# Engineering an antibody Fv against a Streptomyces DUF7683 protein

The target is a DUF7683 domain-containing protein from Streptomyces, possibly a single domain of it: MSCLITSYRIDSDFPDGETDVSDLDVRVLADLIGVPTDRLVDVYRLEERHTAVLGPLTGIEFDLGTREYFLEAVAD

The starting antibody Fv has these heavy and light variable domains: VH: EVKLVESGGGLVKPGGSLKLSCAASGFTLAFRLMSWVRQTADKRLEWVASINREGKIYYSGSVKGRFTISRDIARNILYLQMSSLRSEDTAMYYCARFGALKNQRSYWGQGTLVTVSA VL: DVVVTQTPLSLPVSLGDQASISCRSSQSLVDDDGNIMLEWYLQKPGQSPKLLIYKASNRASGVPDRFSGSGSGTDFTLKISRVEAEDLGVYYCFQLLQYPFTFGGGTKLEIK

Predicted complex (target, then binder):
Amino acid sequence: MSCLITSYRIDSDFPDGETDVSDLDVRVLADLIGVPTDRLVDVYRLEERHTAVLGPLTGIEFDLGTREYFLEAVAD
Amino acid sequence: EVKLVESGGGLVKPGGSLKLSCAASGFTLAFRLMSWVRQTADKRLEWVASINREGKIYYSGSVKGRFTISRDIARNILYLQMSSLRSEDTAMYYCARFGALKNQRSYWGQGTLVTVSA
Amino acid sequence: DVVVTQTPLSLPVSLGDQASISCRSSQSLVDDDGNIMLEWYLQKPGQSPKLLIYKASNRASGVPDRFSGSGSGTDFTLKISRVEAEDLGVYYCFQLLQYPFTFGGGTKLEIK
């Protein structure tokens, strides 16, 4: 399982940052997104309820006022 | 692995039409800018069209009004509908994802050849 | 439109030489956030273009450290510290600051 959190500045077509979160337990990510672990294979927009959990787990300083964040999970 | 595979190229007469497809695997087209780029025989590269993360569409001036970019997110396919083709449109057409970061590369397909000839 | 101009158009070198390719933009490629929206690509014979450098100076994953990009604003340079046979091909700079996105005309690196 390869997982990234990718950031985009609001109004930008290109990402400006990424964090590899593949070390996180995939079950935690799947529960957070609300899908079974075997269906965690898409791109998911992260909202405040997600970033409130992910911030402490990853050390990412989320700023939803200026950026959008996406979890991209790819099954191996 | 990430792959982009173009298809639908061929020989067509001036004024004709073709529809190109780009099948993406290893990532989803959702929330990503996707582009068509063409390369003429002299090796010059020209950006043709893009559809951005929100679905907004941009065309080069050379193809605006003749080409239509679209995508099918559920099937993960990018399209380029080409109409009113001219000899100047003869090129190898690539599907591409731009905007690399350390762990996110740019990706190009192998291309599909479009030849516009009488 | 943003015009990007590459020089030279052809660059014959011996293996082991340093090579330098210039890309000049008709306007600054720095966006409002300070990102430099310039990429360098290599197209080897029979292949599609592959990214070497993003945001003017960052090597893409898997690119050897003999490749380096530099520059700011309108003037950019790609350097190869020791040319190897696998480096042959056509190099392109590419601006993605604003539509229409534009490529430089290419620089053919060839062994003499």

The site centres on a target loop running from I10 to P15, which presents the carboxylate of D13 and the aromatic ring of F14. The strands contribute L4, T6, Y8, V43 and F70, along with charged residues including R9, D16, E18, E68 and E72. Another loop supplies D42. The surface thus mixes nonpolar patches with many acidic groups.

Antibody residues are labelled heavy or light, and unlabelled residues belong to the target. Numbering is sequential along each chain. All structures and binding effects described here are computed, and however reasonable they seem, none has been measured. Each candidate is compared with the parent sequence, the best design up to that point.

## 1. Heavy L33R + light Y99W

Heavy L33R + light Y99W comes out far behind in the prediction. In the parent sequence, heavy L33 of CDR-H1 rests against D13 and F14, while light Y99 of CDR-L3 hydrogen-bonds to D13. The candidate cannot be placed reliably on the target, so its contacts are unknown. Larger side chains may crowd the loop, but either mutation could be responsible.

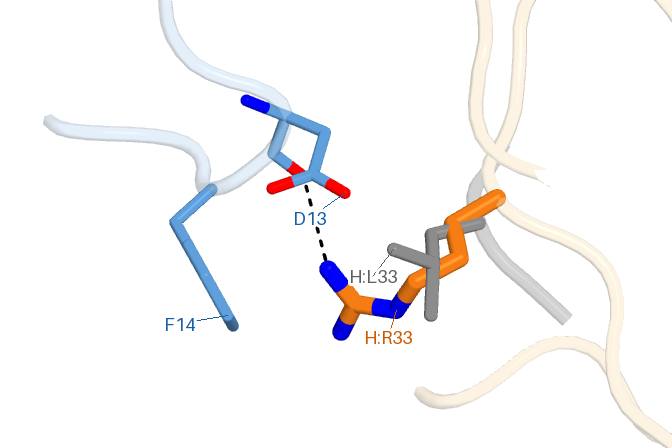
Heavy L33R is shown beside D13 and F14, with the old side chain in gray, the new one in orange and target residues in blue. Dashes in these pictures mark polar contacts in a single prediction; only those that persist from model to model count as bonds in the text.

## 2. Heavy L33G + heavy R53K

With heavy L33G + heavy R53K, predicted affinity decreases. Glycine gives up the leucine's packing against D13 and F14, although heavy F98 now meets F14. In CDR-H2, lysine preserves the arginine's contact with Y8, its hydrogen bond to the S12 backbone and its salt bridge to E68, and also reaches F70. The missing leucine is therefore the likelier cause, though it is not tested alone.

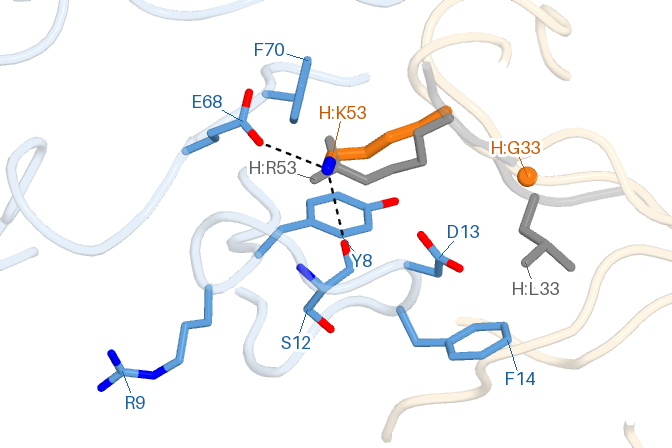
Heavy R53K + heavy L33G is shown with target residues including Y8, S12, D13, F14 and E68.

## 3. Heavy F31P + heavy F98P

Heavy F31P + heavy F98P is predicted to be deleterious. Heavy P31 in CDR-H1 still lies against V43 and F70, and heavy P98 in CDR-H3 engages F14, which the phenylalanine only grazes. Heavy A100 and heavy Q104 also gain contact with P15. These contacts do not explain the loss. Proline restricts the backbone and removes an amide hydrogen, which may strain either loop.

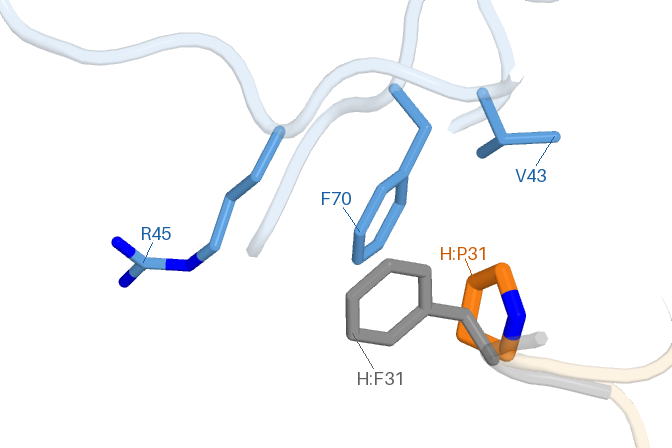
Heavy F31P is shown with V43, R45 and F70.

## 4. Heavy R32L + light M37T + light Y99P

The combination heavy R32L + light M37T + light Y99P is predicted to be neutral and is not retained. It removes the heavy R32 salt bridge to E72, the light M37 packing against F14 and the light Y99 hydrogen bond to D13. Heavy Q104 also releases T6. In exchange, heavy Y58 bonds to D13, and heavy R53 reaches F70 and the I10 backbone. The gains may offset the losses.

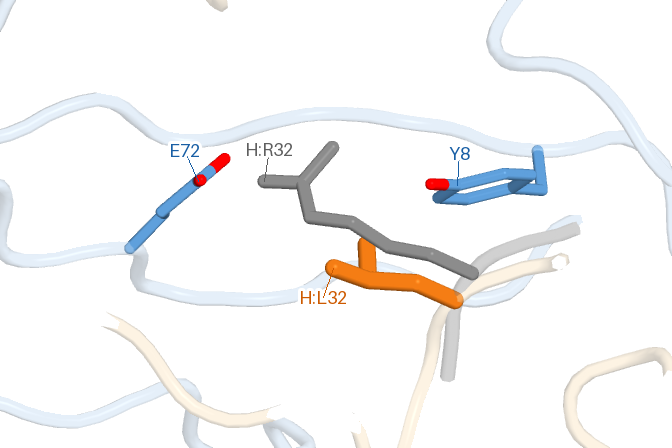
Heavy R32L appears alongside Y8 and E72.

## 5. Heavy L101W

The heavy L101W candidate is predicted to bind more weakly. This CDR-H3 leucine lies along P15, G17 and E18, whereas tryptophan covers P15, D16 and G17. Its neighbours loosen too: heavy K102 loses its backbone hydrogen bond to E18, heavy N103 its packing against E18, and heavy Q104 its bond to T6. The bulky indole appears to shift the loop away from these strands.

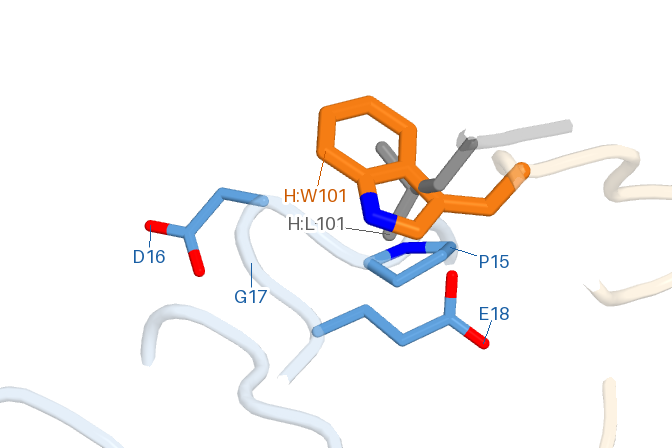
Heavy L101W is shown against P15, D16, G17 and E18.

## 6. Heavy L101G + light D33Y

With heavy L101G + light D33Y, the modelled interface deteriorates. Glycine keeps only a glancing contact with E18. In CDR-L1, tyrosine still lies against R9 but cannot form the aspartate's salt bridge. The hydrogen bonds from heavy Q104 to T6 and light Y99 to D13 also disappear. Together with candidate 5, this suggests that heavy position 101 suits a medium-sized side chain, although the light mutation may contribute. The starting design remains the parent sequence.

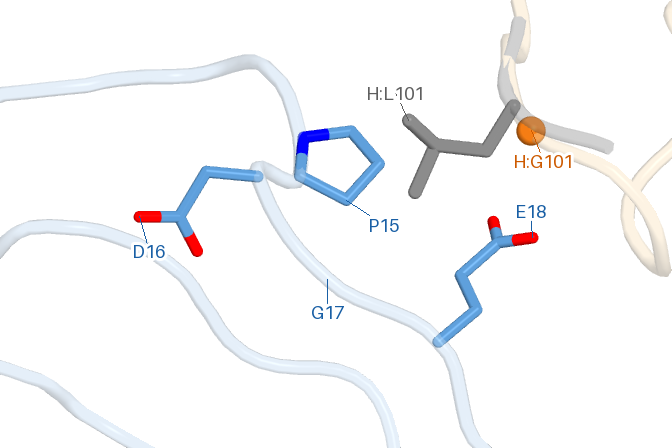
Heavy L101G is shown with the target segment from P15 to E18.

## 7. Heavy F31Y + heavy N103L

Heavy F31Y + heavy N103L comes out ahead in the prediction and becomes the parent sequence. Tyrosine keeps an aromatic ring against V43 and F70, and its backbone now hydrogen-bonds to Y8. In CDR-H3, leucine stays against E18 but lacks the asparagine's contact with L4 and its backbone bond to E18. The new bond or the more hydrophobic side chain could help, but their effects cannot be separated.

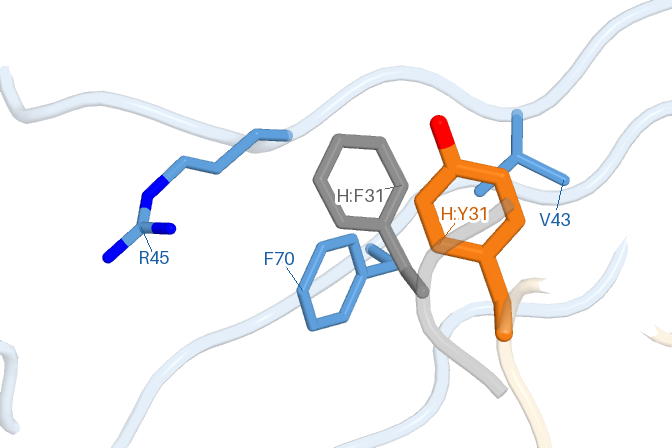
Heavy F31Y appears with V43, R45 and F70.

## 8. Heavy T28S + heavy L29I + light L96T

With heavy T28S + heavy L29I + light L96T, predicted affinity increases, and all three mutations are carried forward. Serine meets V43 as the threonine does, heavy position 29 makes no lasting target contact in either form, and light position 96 in CDR-L3 remains against F14. Heavy L33 gains packing against F14 relative to the parent sequence. A subtle adjustment of the loops is possible, but the contacts offer little explanation.

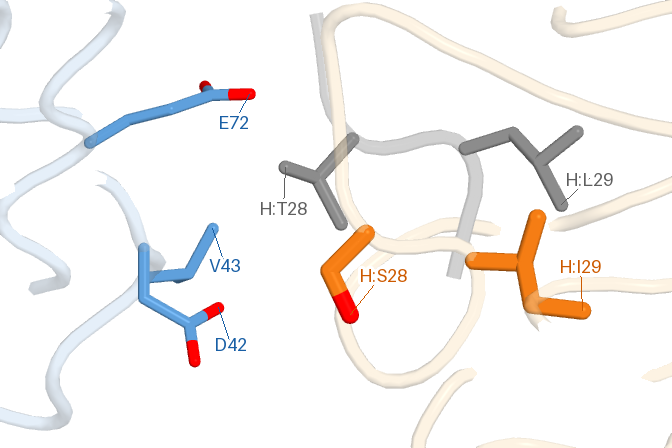
Heavy T28S + heavy L29I is shown with D42, V43 and E72.

## 9. Heavy Y31N + heavy N52G

The pair heavy Y31N + heavy N52G is predicted to weaken binding. Asparagine at heavy position 31 reaches F70 but loses V43 and the backbone bond to Y8. Glycine in CDR-H2 removes the amide that hydrogen-bonds to D13, and light Y99 releases D13 as well. New bonds from heavy R32 to Y8 and from the heavy R53 backbone to D13 apparently do not compensate for the missing ring and amide.

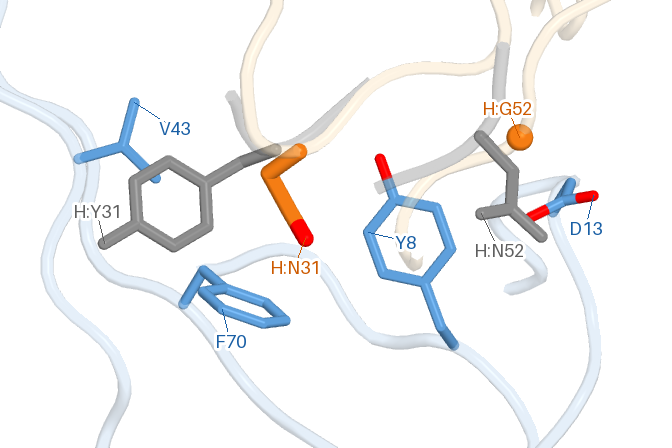
Heavy Y31N + heavy N52G is shown with Y8, D13, V43 and F70.

## 10. Heavy S28N

Heavy S28N leaves predicted affinity about the same. This CDR-H1 position exchanges serine's packing against V43 for a hydrogen bond from asparagine to D42. The trade seems even, and the parent sequence keeps its serine.

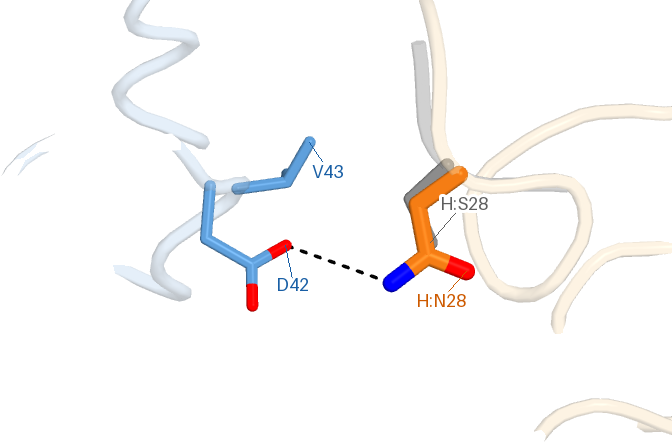
Heavy S28N appears beside D42 and V43.

## 11. Heavy F98T

Heavy F98T comes out behind in the prediction. Both side chains only brush F14, so direct contact does not account for the difference. Since the candidate with proline here also falls behind, the phenyl ring may support the shape of CDR-H3 or the packing between the variable domains.

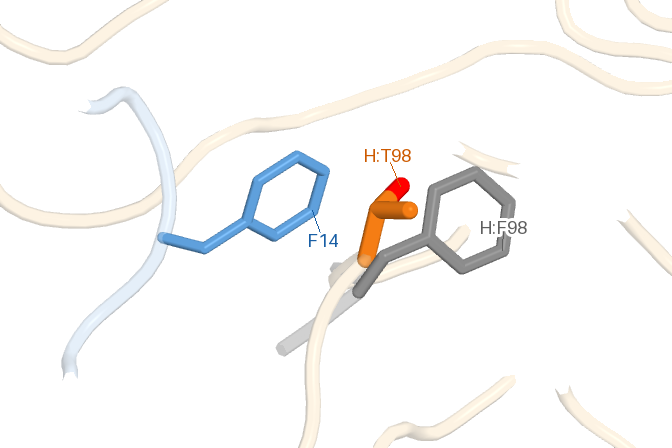
Heavy F98T is shown with F14.

## 12. Light D33G

The light D33G candidate is predicted to bind more tightly and becomes the parent sequence. The aspartate forms a salt bridge with R9 but also sits near the negative charge of D16. Glycine gives up both interactions and scarcely reaches R9. Elsewhere, heavy G26 makes a backbone-to-backbone hydrogen bond with A75, heavy S28 bonds to D42 and heavy F98 settles against F14, while heavy Y31 loses its bond to Y8 and heavy L33 its contact with D13.

Relief of repulsion may outweigh the lost salt bridge, or glycine's small size may let the Fv reseat. Tyrosine also removes this charge in candidate 6, but heavy L101G could mask any benefit there.

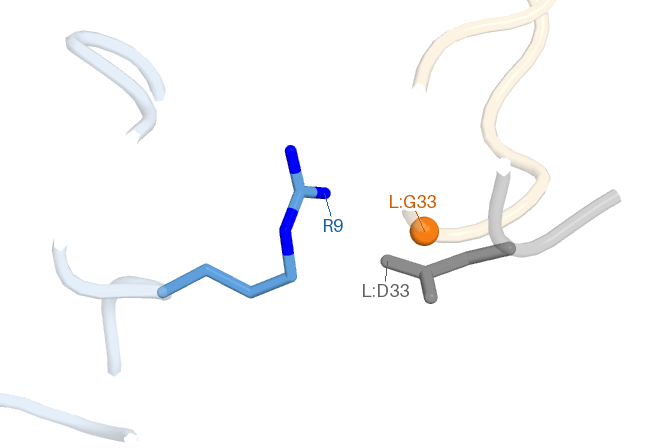
Light D33G is shown beside R9.

## 13. Heavy A30R + heavy Q104L

With heavy A30R + heavy Q104L, the modelled interface improves, and both mutations are kept. The short CDR-H1 alanine hardly reaches D42 and V43, whereas arginine lies against D42 and forms a salt bridge with it. In CDR-H3, leucine replaces glutamine's side-chain hydrogen bonds to T6 and E18 with packing against T6 and P15, retaining the backbone bond to E18. Heavy Y31 also meets R45, and light N35 bonds to D16. Charge pairing and nonpolar burial are both plausible sources of the gain.

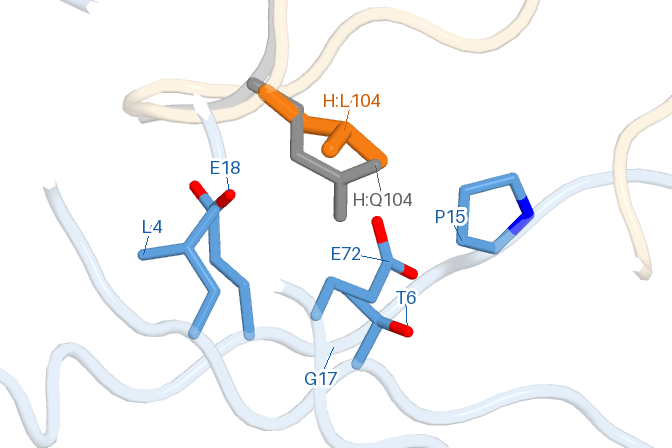
Heavy Q104L is shown with target residues including L4, T6, P15 and E18.

## 14. Heavy K102E + light D32S

Heavy K102E + light D32S is predicted to be neutral, so the parent sequence stands. In CDR-L1, serine removes a negative charge near D11 and hydrogen-bonds to R9 and D11, though light N35 loses its bond to D16. In CDR-H3, glutamate keeps the backbone bond to E18 but places a like charge beside it. One repulsion may simply replace another.

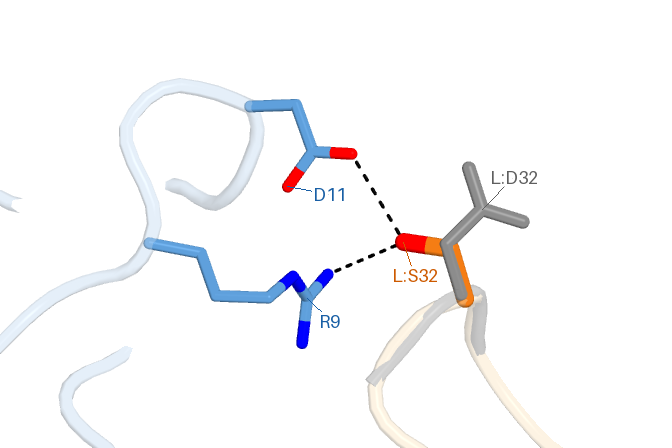
Light D32S appears with R9 and D11.

## 15. Heavy L103Y + light D32S

Heavy L103Y + light D32S comes out about level in the prediction and is not adopted. Tyrosine reproduces the contacts that leucine now makes, lying against L4, E18 and D20 with a backbone bond to E18. Light S32 again bonds to R9 and D11. With no net gain in either pairing, these serine bonds probably add little.

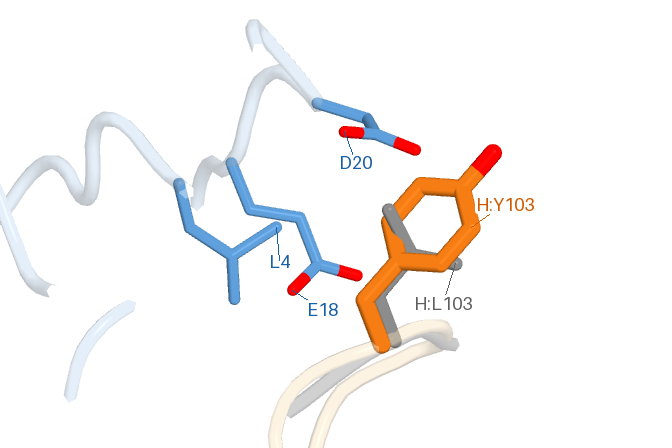
Heavy L103Y is shown with L4, E18 and D20.

## 16. Heavy R53Q + light D32I

With heavy R53Q + light D32I, predicted affinity decreases. Glutamine retains the bond to the S12 backbone but loses the arginine's salt bridge to E68, its bond to the R9 backbone and its packing against Y8 and F70. Isoleucine removes the charge near D11 but only skims R9 and D11, and light N35 releases D16. A new salt bridge from heavy R97 to E72 does not make up the difference. The lost arginine is the likelier cause, although neither mutation is isolated.

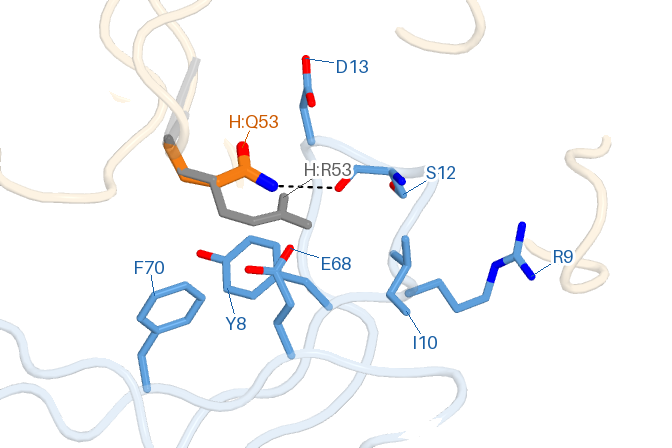
Heavy R53Q is shown with target residues including Y8, R9, S12, E68 and F70.

## The resulting design and the target's preferences

Candidate 13 is the best design overall and comes out far ahead of the starting Fv in the prediction. It carries heavy T28S + L29I + A30R + F31Y + N103L + Q104L and light D33G + L96T.

Its sequence is: VH: EVKLVESGGGLVKPGGSLKLSCAASGFSIRYRLMSWVRQTADKRLEWVASINREGKIYYSGSVKGRFTISRDIARNILYLQMSSLRSEDTAMYYCARFGALKLLRSYWGQGTLVTVSA VL: DVVVTQTPLSLPVSLGDQASISCRSSQSLVDDGGNIMLEWYLQKPGQSPKLLIYKASNRASGVPDRFSGSGSGTDFTLKISRVEAEDLGVYYCFQTLQYPFTFGGGTKLEIK

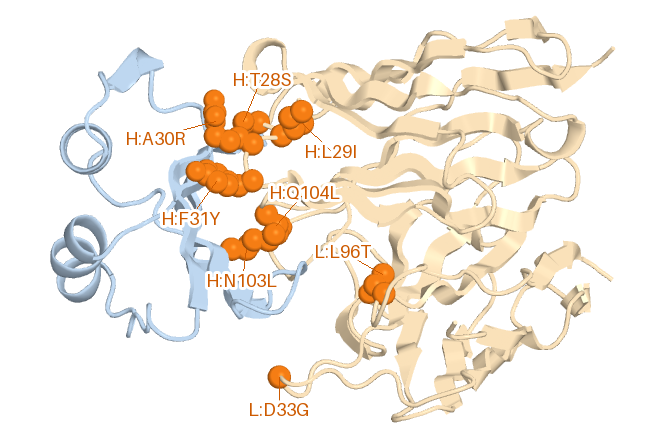
The final complex shows the target in pale blue and the antibody in pale orange, with side chains that differ from the start as orange spheres.

At the central loop, the predictions favor a largely nonpolar enclosure for F14, formed by heavy L33 and F98 with light M37, T96 and F101. Heavy N52 and light Y99 supply hydrogen-bond donors for D13. Along the strands, the favored design places an aromatic ring at heavy position 31 over V43 and F70, and leucines at heavy positions 101, 103 and 104, while the CDR-H3 backbone bonds to E18. Tyrosine also appears acceptable at heavy position 103.

The acidic surface is best matched in the models by long, positive side chains, with heavy R30 facing D42 and heavy R53 facing E68. Heavy R32 pairs with E72 but seems more replaceable. A small polar residue suits heavy position 28, and glycine is preferred to aspartate at light position 33, near D16.

The predictions argue most directly against tryptophan at heavy position 101 and threonine at heavy position 98. Less certainly, because the mutations come in pairs, they discourage proline at heavy positions 31 and 98, glycine at heavy positions 33, 52 and 101, arginine at heavy position 33, and loss of the ring at heavy position 31 or the positive charge at heavy position 53.